User: How does a binder grip a site where exposed aromatic and methionine side chains sit beside loops rich in lysine and arginine? The target is a zinc finger CHC2-type domain-containing protein from Alphaproteobacteria, and the binder is a nanobody, numbered sequentially along its chain.

Target: MTNPAETLKRSLSPERYYTKTLKGCFGKPTRQGWHMWEGLCPFHADTRPGSFVVNKATGAFKCFSCGEQGGDIITFHMKANHVGFLGALKELKGGL

Starting nanobody: EVQLVESGGGLVQAGGSLRLSCVASGITVEDSVLAWYRQPPGNERDWVATIIGDWIAYADSVKGRFTVSRDNAKNTLYLQMNSLEPEDTATYYCWDLDDRIWGQGTLVTVSS

Modelled complex:
């Protein structure tokens, strides 16, 4: 039995997803693939870059300022768009 | 093995200054995402500041009073705290995002 979430994560690039979804770009990497996002946090009324980080390899994200975080782009998509898990899978499969 | 060891805490009067240190081993501070947090007595840990590469972000409550820096040769992260207020009383922790490791903390008490 194939896990739909794992199949989707293998077929989607976090780099492409964040580049298309967020205004801004990846900053300098850390040794485990974290980047400061050179753009605003999408989860609060943010006014300048510096508090939001994303992992290019895993799709994980964290905002130090508002505390929003998650382990992959599916979780990001759910939280950013206020959709459930199945809704996020459908949108991500139907998108890019 | 990754370790973070905070030091420099103590008792200081309101309006005073302290510099905290976080000495790292097993990682390189220059290449890491490091943060300062603080836990006031009886409360949750609050974010204070984060450094990633050349970028530093601060919580609104400490902007203009606290400054983060690092010394790559000593593999040490610093938190310079000026114009201290009683509300700054807390145990201060450094934290490494990559490994999700906390230090043991250092207590800062600001008396009025």
């Amino acid at each position: 039995m194939t896990n739909p979430a794992e199949t989707l994560k293998r077929s989607l690039s976090p780099e492409r997803y964040y580049t298309k979804t967020l205004k801004g770009c990846f900053g300098k990497p850390t040794r485990q693939g974290w980047h400061m996002w050179e753009g605003l946090c999408p989860f609060h009324a943010d006014t300048r870059p510096g508090s939001f980080v994303v992992n290019k390899a895993t799709g994980a994200f964290k905002c130090f300022s508002c505390g929003e975080q998650g382990g992959d782009i599916i979780t990001f998509h759910m939280k950013a768009n206020h959709v459930g898990f199945l809704g996020a899978l459908k949108e991500l499969k139907g998108g890019l | 093995e990754v370790q973070l060891v905070e030091s420099g805490g103590g008792l200081v009067q309101a309006g005073g200054s302290l510099r905290l240190s976080c000495v790292a081993s097993g990682i390189t501070v220059e290449d890491s995402v490091l943060a300062w947090y603080r836990q006031p007595p009886g409360n949750e840990r609050d974010w204070v500041a984060t450094i990633i590469g050349d970028w530093i972000a601060y919580a609104d409550s400490v902007k203009g009073r606290f400054t983060v820096s690092r010394d790559n040769a000593k593999n040490t992260l610093y938190l310079q705290m000026n114009s201290l207020e009683p509300e700054d009383t807390a145990t201060y922790y450094c934290w490494d995002l990559d490994d999700r490791i906390w230090g043991q903390g250092t207590l800062v008490t600001v008396s009025s």

Advisor: It has to cover the greasy patches without stranding polar groups that give up their water. In the starting model, binder Val33, Ala35, Trp47, Thr50 and Trp95 surround the target's Phe64. Binder Ile52 and Trp55 lie against target Met36, while in CDR3, Leu97 meets target Trp34 and Asp98 meets target Gln32. All structures and binding effects here are computed estimates, untested by experiment. Each trial alters the best design so far, called the template.

User: I'm deciding whether to order the D98Q variant. Does it bind better or worse than the template?

Advisor: Far worse, by prediction. The binder's Asp98 rests against target Gln32, but with glutamine the model finds no reliable binding arrangement. The longer, neutral side chain may fit poorly beside this loop.

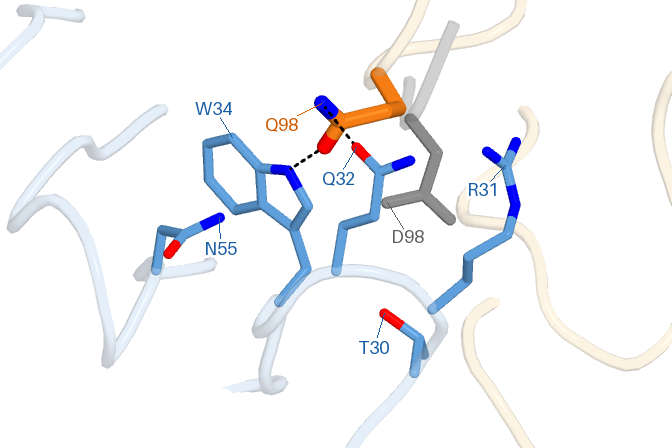
D98Q near target Thr30, Arg31, Gln32 and Trp34, with the old side chain gray, the new one orange and the target blue. In every panel, a dashed line is a polar contact in that particular model; the discussion ignores those that don't recur across predictions.

User: Is I27M/L97Y/D98Y expected to be affinity-enhancing or affinity-reducing?

Advisor: Expected to be strongly reducing, with no dependable pose. Binder Ile27, in CDR1, has no steady contact to lose, but Leu97 and Asp98 touch target Trp34 and Gln32. Adjacent tyrosines may crowd that surface, though no single replacement can be blamed.

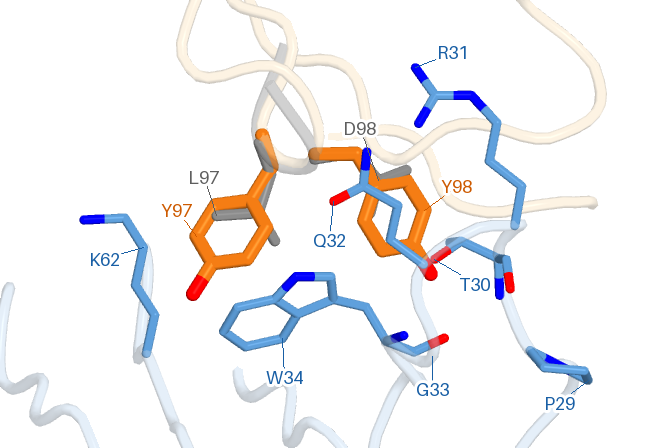
L97Y and D98Y laid onto the template's pose, near target Arg31, Gln32 and Trp34.

User: Is G53N harmful or helpful?

Advisor: Helpful, according to the model. Gly53, in the binder's CDR2, makes no lasting contact, whereas asparagine hydrogen-bonds to the backbone of target Lys28 and Pro29. Its amide probably satisfies exposed backbone groups that glycine cannot reach. This variant becomes the template.

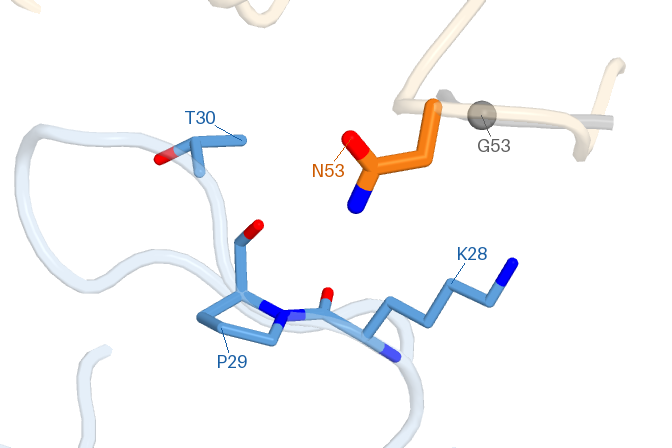
G53N beside target Lys28, Pro29 and Thr30.

User: I'm curious whether Y58L leaves the target bound more firmly.

Advisor: No, about as firmly in the prediction. Neither tyrosine nor leucine at this CDR2 position touches the target consistently, so the template keeps Tyr58.

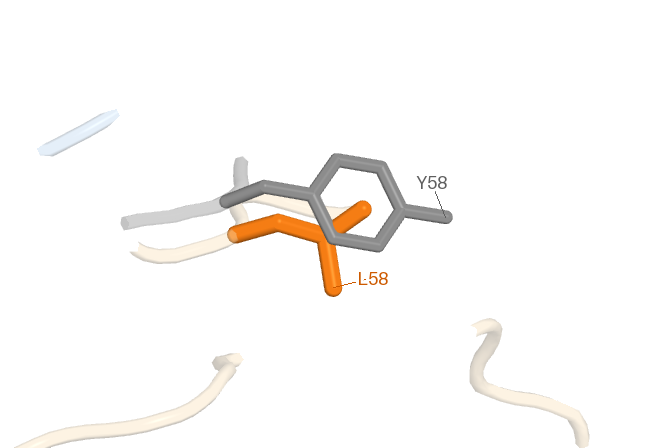
Y58L, with no target residue close enough to be drawn.

User: Is binding diminished in the I27W/D31E/T50W variant?

Advisor: Yes, predicted binding is greatly diminished, and no convincing complex forms. In the template, binder Ile27 is off the interface, Asp31 touches target Arg31, and Thr50 sits against target Phe64. Tryptophan could overfill the space around that ring, but the other replacements may contribute.

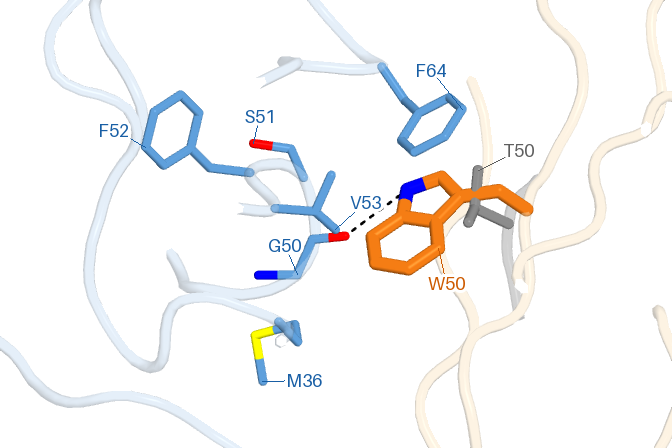
T50W among target Met36, Gly50, Ser51 and Phe64.

User: Would a W55G/R100E variant bind better or worse?

Advisor: Better; modeled binding improves. Binder Trp55 covers target Met36, Pro49 and Gly50, while glycine only grazes Met36, and CDR3 position 100 makes no steady contact either way. The contacts therefore don't explain the gain. Glycine might relax the CDR2 turn, or glutamate might suit the positively charged site. Both replacements enter the template.

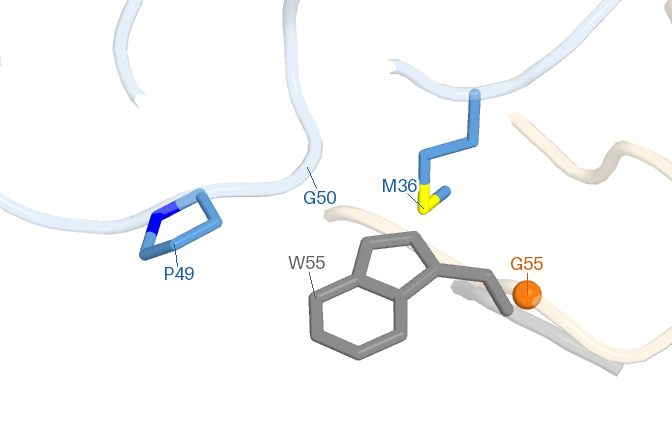
W55G near target Met36, Pro49 and Gly50.

User: Should T50I/I56E/D98Y enhance affinity or reduce it?

Advisor: It is expected to reduce it sharply. Binder position 50 still meets target Phe64, and position 56 still just brushes Met36. Tyr98 stays against target Gln32 but lacks the hydrogen bond that Asp98 makes to target Trp34 in this template. Binder Val33 also leaves Phe64, while Trp47 picks up target Ser51. The lost bond and disturbed packing could both matter.

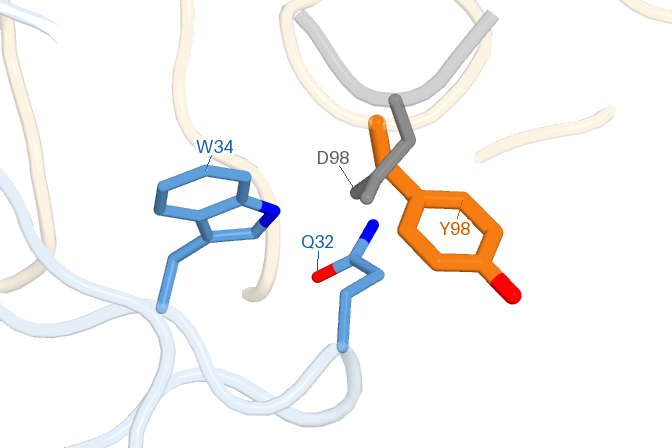
D98Y beside target Gln32 and Trp34.

User: Does I56M/L97K harm or help?

Advisor: It harms predicted binding. Methionine at binder position 56, like isoleucine, scarcely reaches target Met36. Lys97 keeps leucine's contact with target Trp34 and also touches target Lys62. Bringing positive charges together is a plausible cost, though this trial doesn't isolate it.

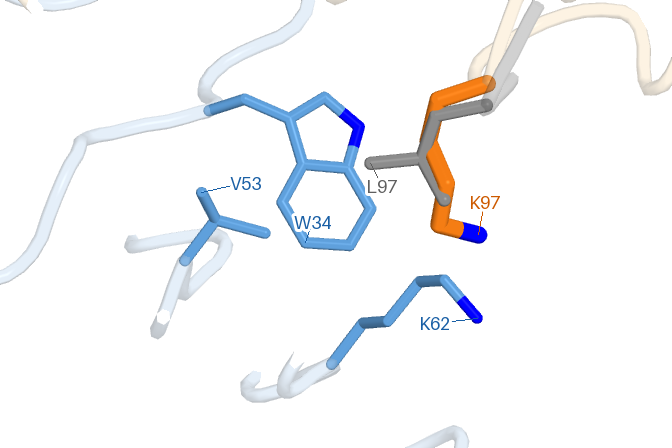
L97K near target Trp34, Val53 and Lys62.

User: Does D31W/N53I/G55M hold the target more firmly?

Advisor: No, far less firmly in the model. Binder Trp31 makes a backbone-to-backbone hydrogen bond with target Arg31, which aspartate simply leans on, and Met55 settles against target Met36. Ile53 lies along target Lys28, Pro29 and Thr30, but cannot reproduce asparagine's hydrogen bonds. Covering that backbone with hydrocarbon may cost more than the new contacts return.

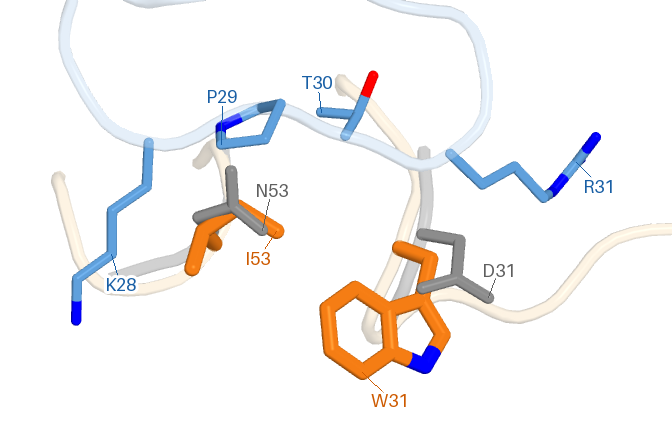
N53I and D31W along target Lys28, Pro29, Thr30 and Arg31.

User: Does W95Q/L97V/D98Y diminish binding?

Advisor: Yes, severely by prediction, leaving no trustworthy pose. It changes the binder's Trp95, which covers target Lys62 and Phe64, Leu97, which meets target Trp34, and Asp98, which hydrogen-bonds to Trp34. CDR3 probably loses both hydrophobic cover and a polar anchor, in unknown proportions.

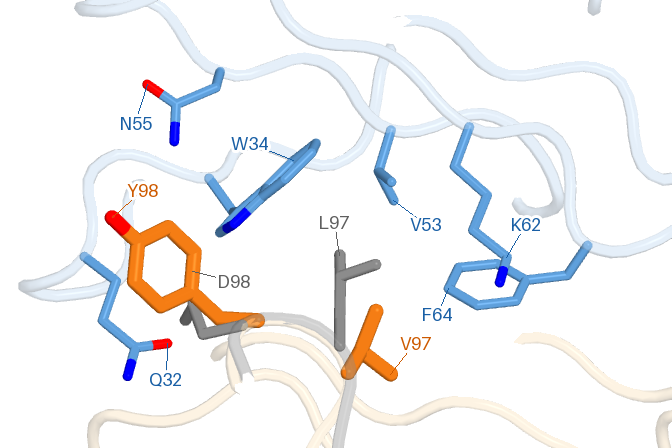
D98Y and L97V near target Gln32, Trp34, Val53 and Phe64.

User: If I order D98T, should I expect better or worse binding?

Advisor: Neither; the prediction is about the same. Threonine keeps aspartate's contact with target Gln32 and its hydrogen bond to Trp34, and also hydrogen-bonds to Gln32. Since glutamine fares badly here, a short polar side chain seems to matter more than the charge. The template retains Asp98.

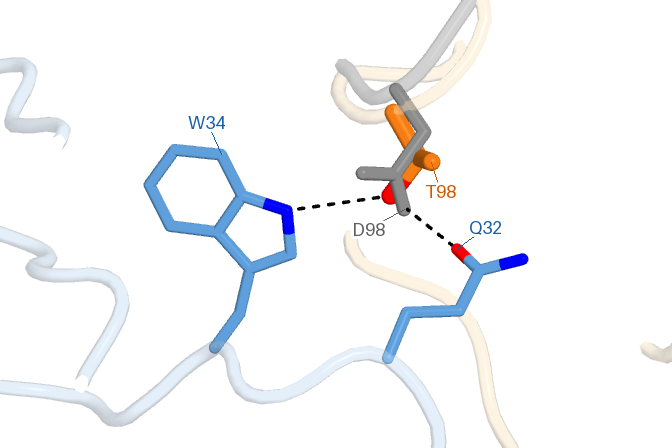
D98T beside target Gln32 and Trp34.

User: Is T50R/A57Q expected to raise affinity or lower it?

Advisor: Expected to lower it greatly. Both binder positions keep their contacts, 50 with target Phe64 and 57 with target Gly50. Arg50 adds a hydrogen bond to the Gly50 backbone, and Gln57 bonds to target Ser51, but binder Asn53 loses its bond to Pro29. The longer side chains may push CDR2 out of place.

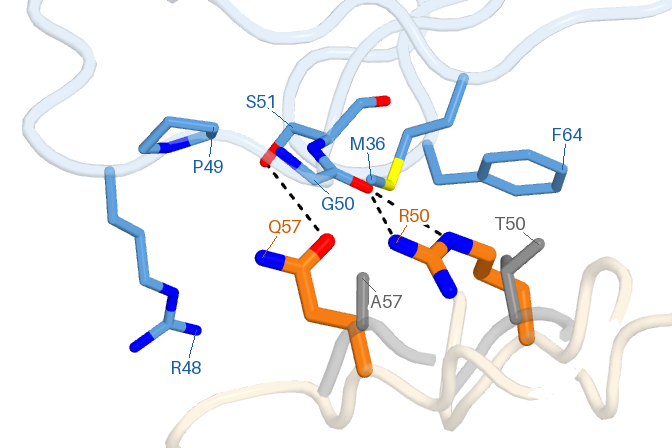
A57Q and T50R near target Pro49, Gly50, Ser51 and Phe64.

User: Is T50Q on its own harmful or helpful?

Advisor: Harmful, the model suggests. Glutamine touches target Phe64 as threonine does and adds a hydrogen bond to the target's Gly50 backbone. That bond apparently doesn't repay fitting a longer polar side chain beside the ring. A compact residue seems to suit this spot.

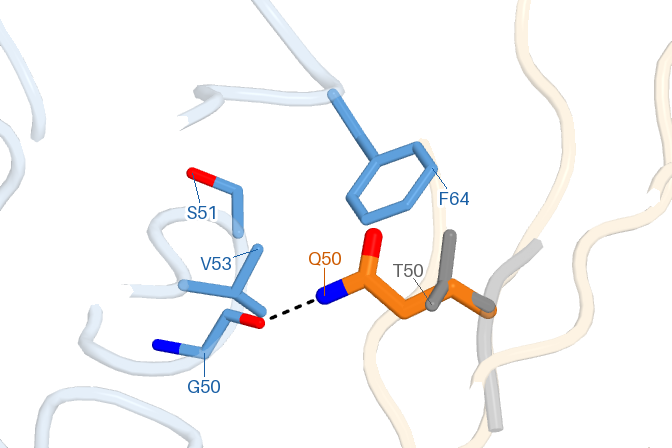
T50Q near target Gly50, Ser51, Val53 and Phe64.

User: I wonder whether I52L/N53Q/I56T leaves the target more firmly bound.

Advisor: Yes, more firmly, as computed. Binder Leu52 keeps target Met36 and gains Gly50, giving up isoleucine's contacts with Thr30, Trp34 and His35. Gln53 still touches target Lys28 but hydrogen-bonds only to Pro29, and Thr56 loses a faint contact with Met36.

Binder Asp54 now lies against target Lys28 and bonds to its backbone, while binder Val33 shifts from Trp34 to Thr30. Binder Asp31 loosens from target Arg31, and Asp98 loses its bond to Trp34. CDR2 may be seated better overall, with no one replacement clearly responsible. All three join the template.

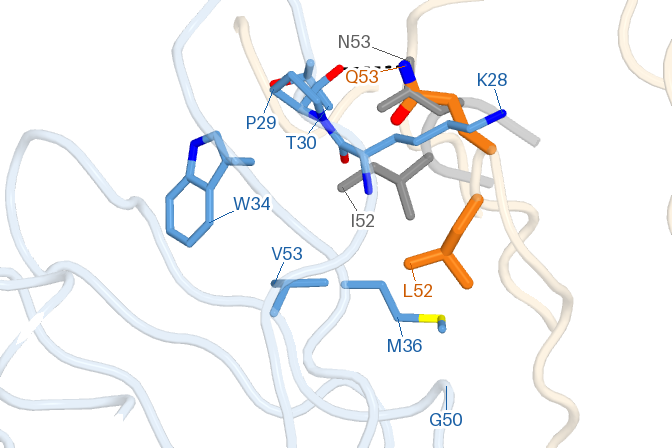
I52L and N53Q near target Lys28, Pro29, Thr30, Met36 and Gly50.

User: Is binding diminished with A35L/D54Y?

Advisor: Yes, drastically in the prediction, with no settled pose. Binder Ala35 sits against target Phe64, where leucine may lack room. Tyrosine removes Asp54's like charge near target Glu38, but also replaces a residue that touches Met36 and bonds to the Lys28 backbone. Either change could be responsible.

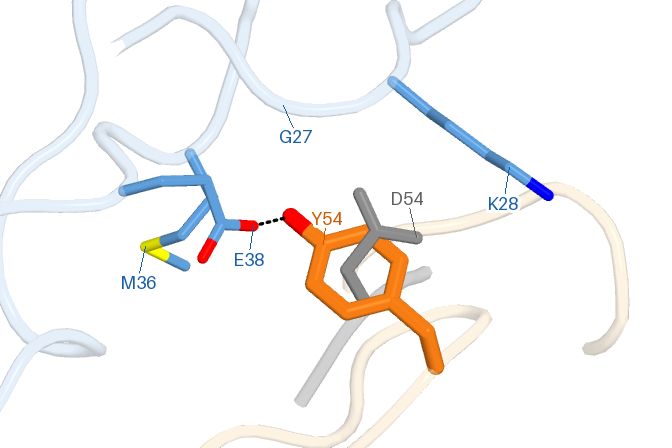
D54Y near target Gly27, Lys28, Met36 and Glu38.

User: I'm weighing an order for V33I/L52A. Better or worse than the template?

Advisor: Better; predicted binding improves. In CDR1, Ile33 keeps valine's contacts with target Thr30 and Phe64 and extends to Trp34 and His35. Binder Ala52 holds target Met36 but lets go of Gly50. Binder Asp98 gains target Thr30, while Gln53 loses its bond to Pro29. Shrinking position 52 may make room for isoleucine to fill the hydrophobic center, so the pair could work together. Both go into the template.

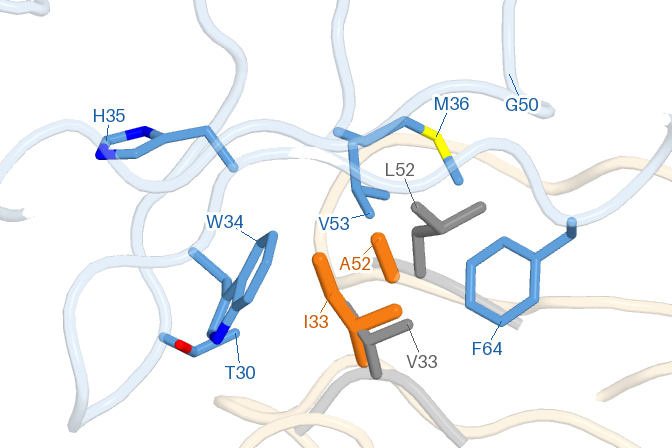
V33I and L52A among target Thr30, Trp34, His35, Met36 and Phe64.

User: Is L97Y/D98Q expected to enhance or reduce affinity?

Advisor: Expected to reduce it heavily, and the binder adopts a different pose. In the template, binder Leu97 touches target Trp34 and Val53, while Asp98 hydrogen-bonds to target Thr30 and the backbone of Arg31 and Gln32. Tyr97 instead bonds to target Asp72 and touches Phe85, and Gln98 finds no steady partner. The original CDR3 residues probably help fix the binder's orientation.

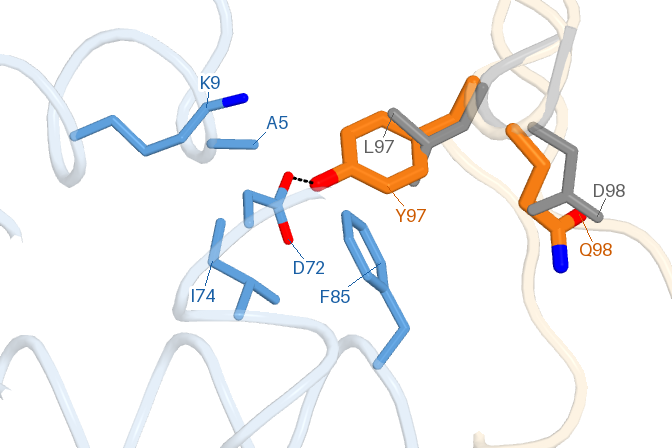
L97Y and D98Q near target Asp72, Ile74 and Phe85, with the template laid onto the variant's pose.

User: Would D31N be harmful or helpful?

Advisor: Neither, by prediction. Aspartate and asparagine at binder position 31 both just skim target Pro29, Thr30 and Arg31, so the charge seems to matter little. Asp31 stays.

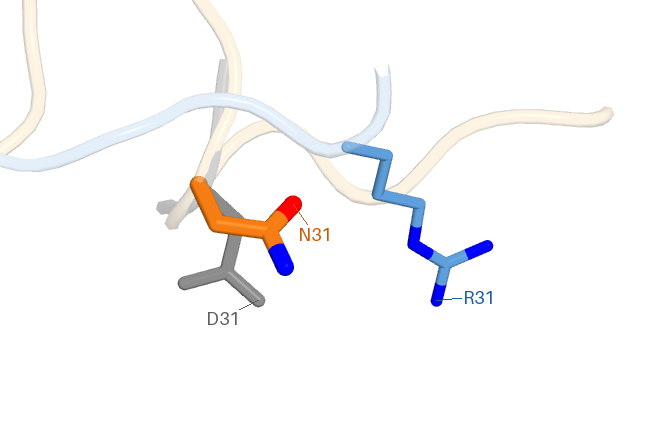
D31N beside target Arg31.

User: Is the target held more firmly by D31S/Q53V/L97Y?

Advisor: No, much less firmly according to the model, which finds no reliable pose. Binder Asp31 is peripheral, but Gln53 lies against target Lys28, and Leu97 against Trp34 and Val53. Every variant with Tyr97 fares badly, suggesting the ring is too bulky, although it never appears alone.

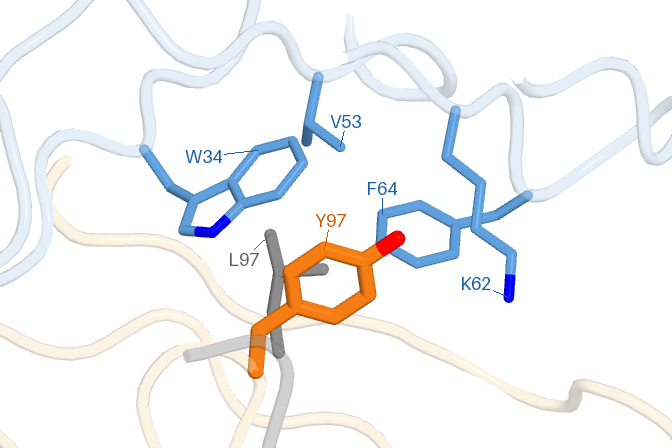
L97Y near target Trp34, Val53, Lys62 and Phe64.

User: Which design is best overall?

Advisor: The template carrying V33I/I52A/G53Q/W55G/I56T/R100E relative to the start. It is predicted to bind far better than the starting nanobody, with a confidently modeled interface.

Final nanobody: EVQLVESGGGLVQAGGSLRLSCVASGITVEDSILAWYRQPPGNERDWVATIAQDGTAYADSVKGRFTVSRDNAKNTLYLQMNSLEPEDTATYYCWDLDDEIWGQGTLVTVSS

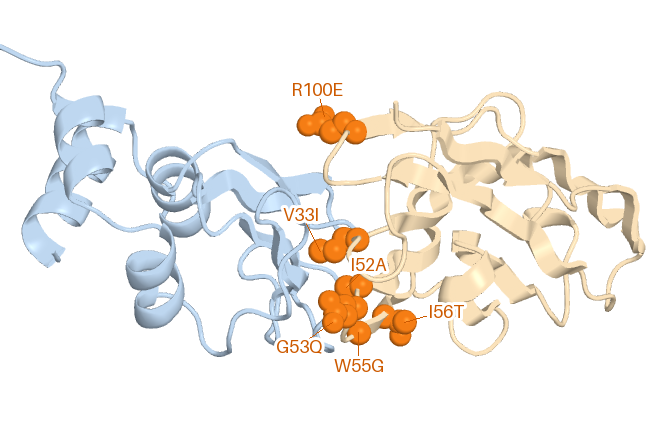
The final complex, with the target pale blue, the binder pale orange and side chains that differ from the start as orange spheres.

User: What does this target want from a binder?

Advisor: The predictions favor a snug, mostly hydrophobic enclosure for target Phe64, built from binder Ile33, compact Ala35 and Thr50, and aromatic Trp47 and Trp95. Medium aliphatic side chains at binder positions 33 and 97 cover target Trp34, with a small residue at 52 against Met36.

Along the target loop from Lys28 to Gln32, they favor polar partners: an amide at binder position 53, Asp54 bonding to the Lys28 backbone, and a short hydrogen-bonding residue at 98. Binder Asp99 also forms a salt bridge with target Arg31, though no trial tests it.

They disfavor long side chains at binder position 50 and glutamine at 98. Less certainly, since these appear only in combinations, they disfavor tyrosine at 97 or 98, lysine at 97 and hydrophobic residues at 53. Extra hydrogen bonds or bulk alone do not ensure stronger predicted binding; fit around the target's aromatic rings and loop backbone appears to count for more.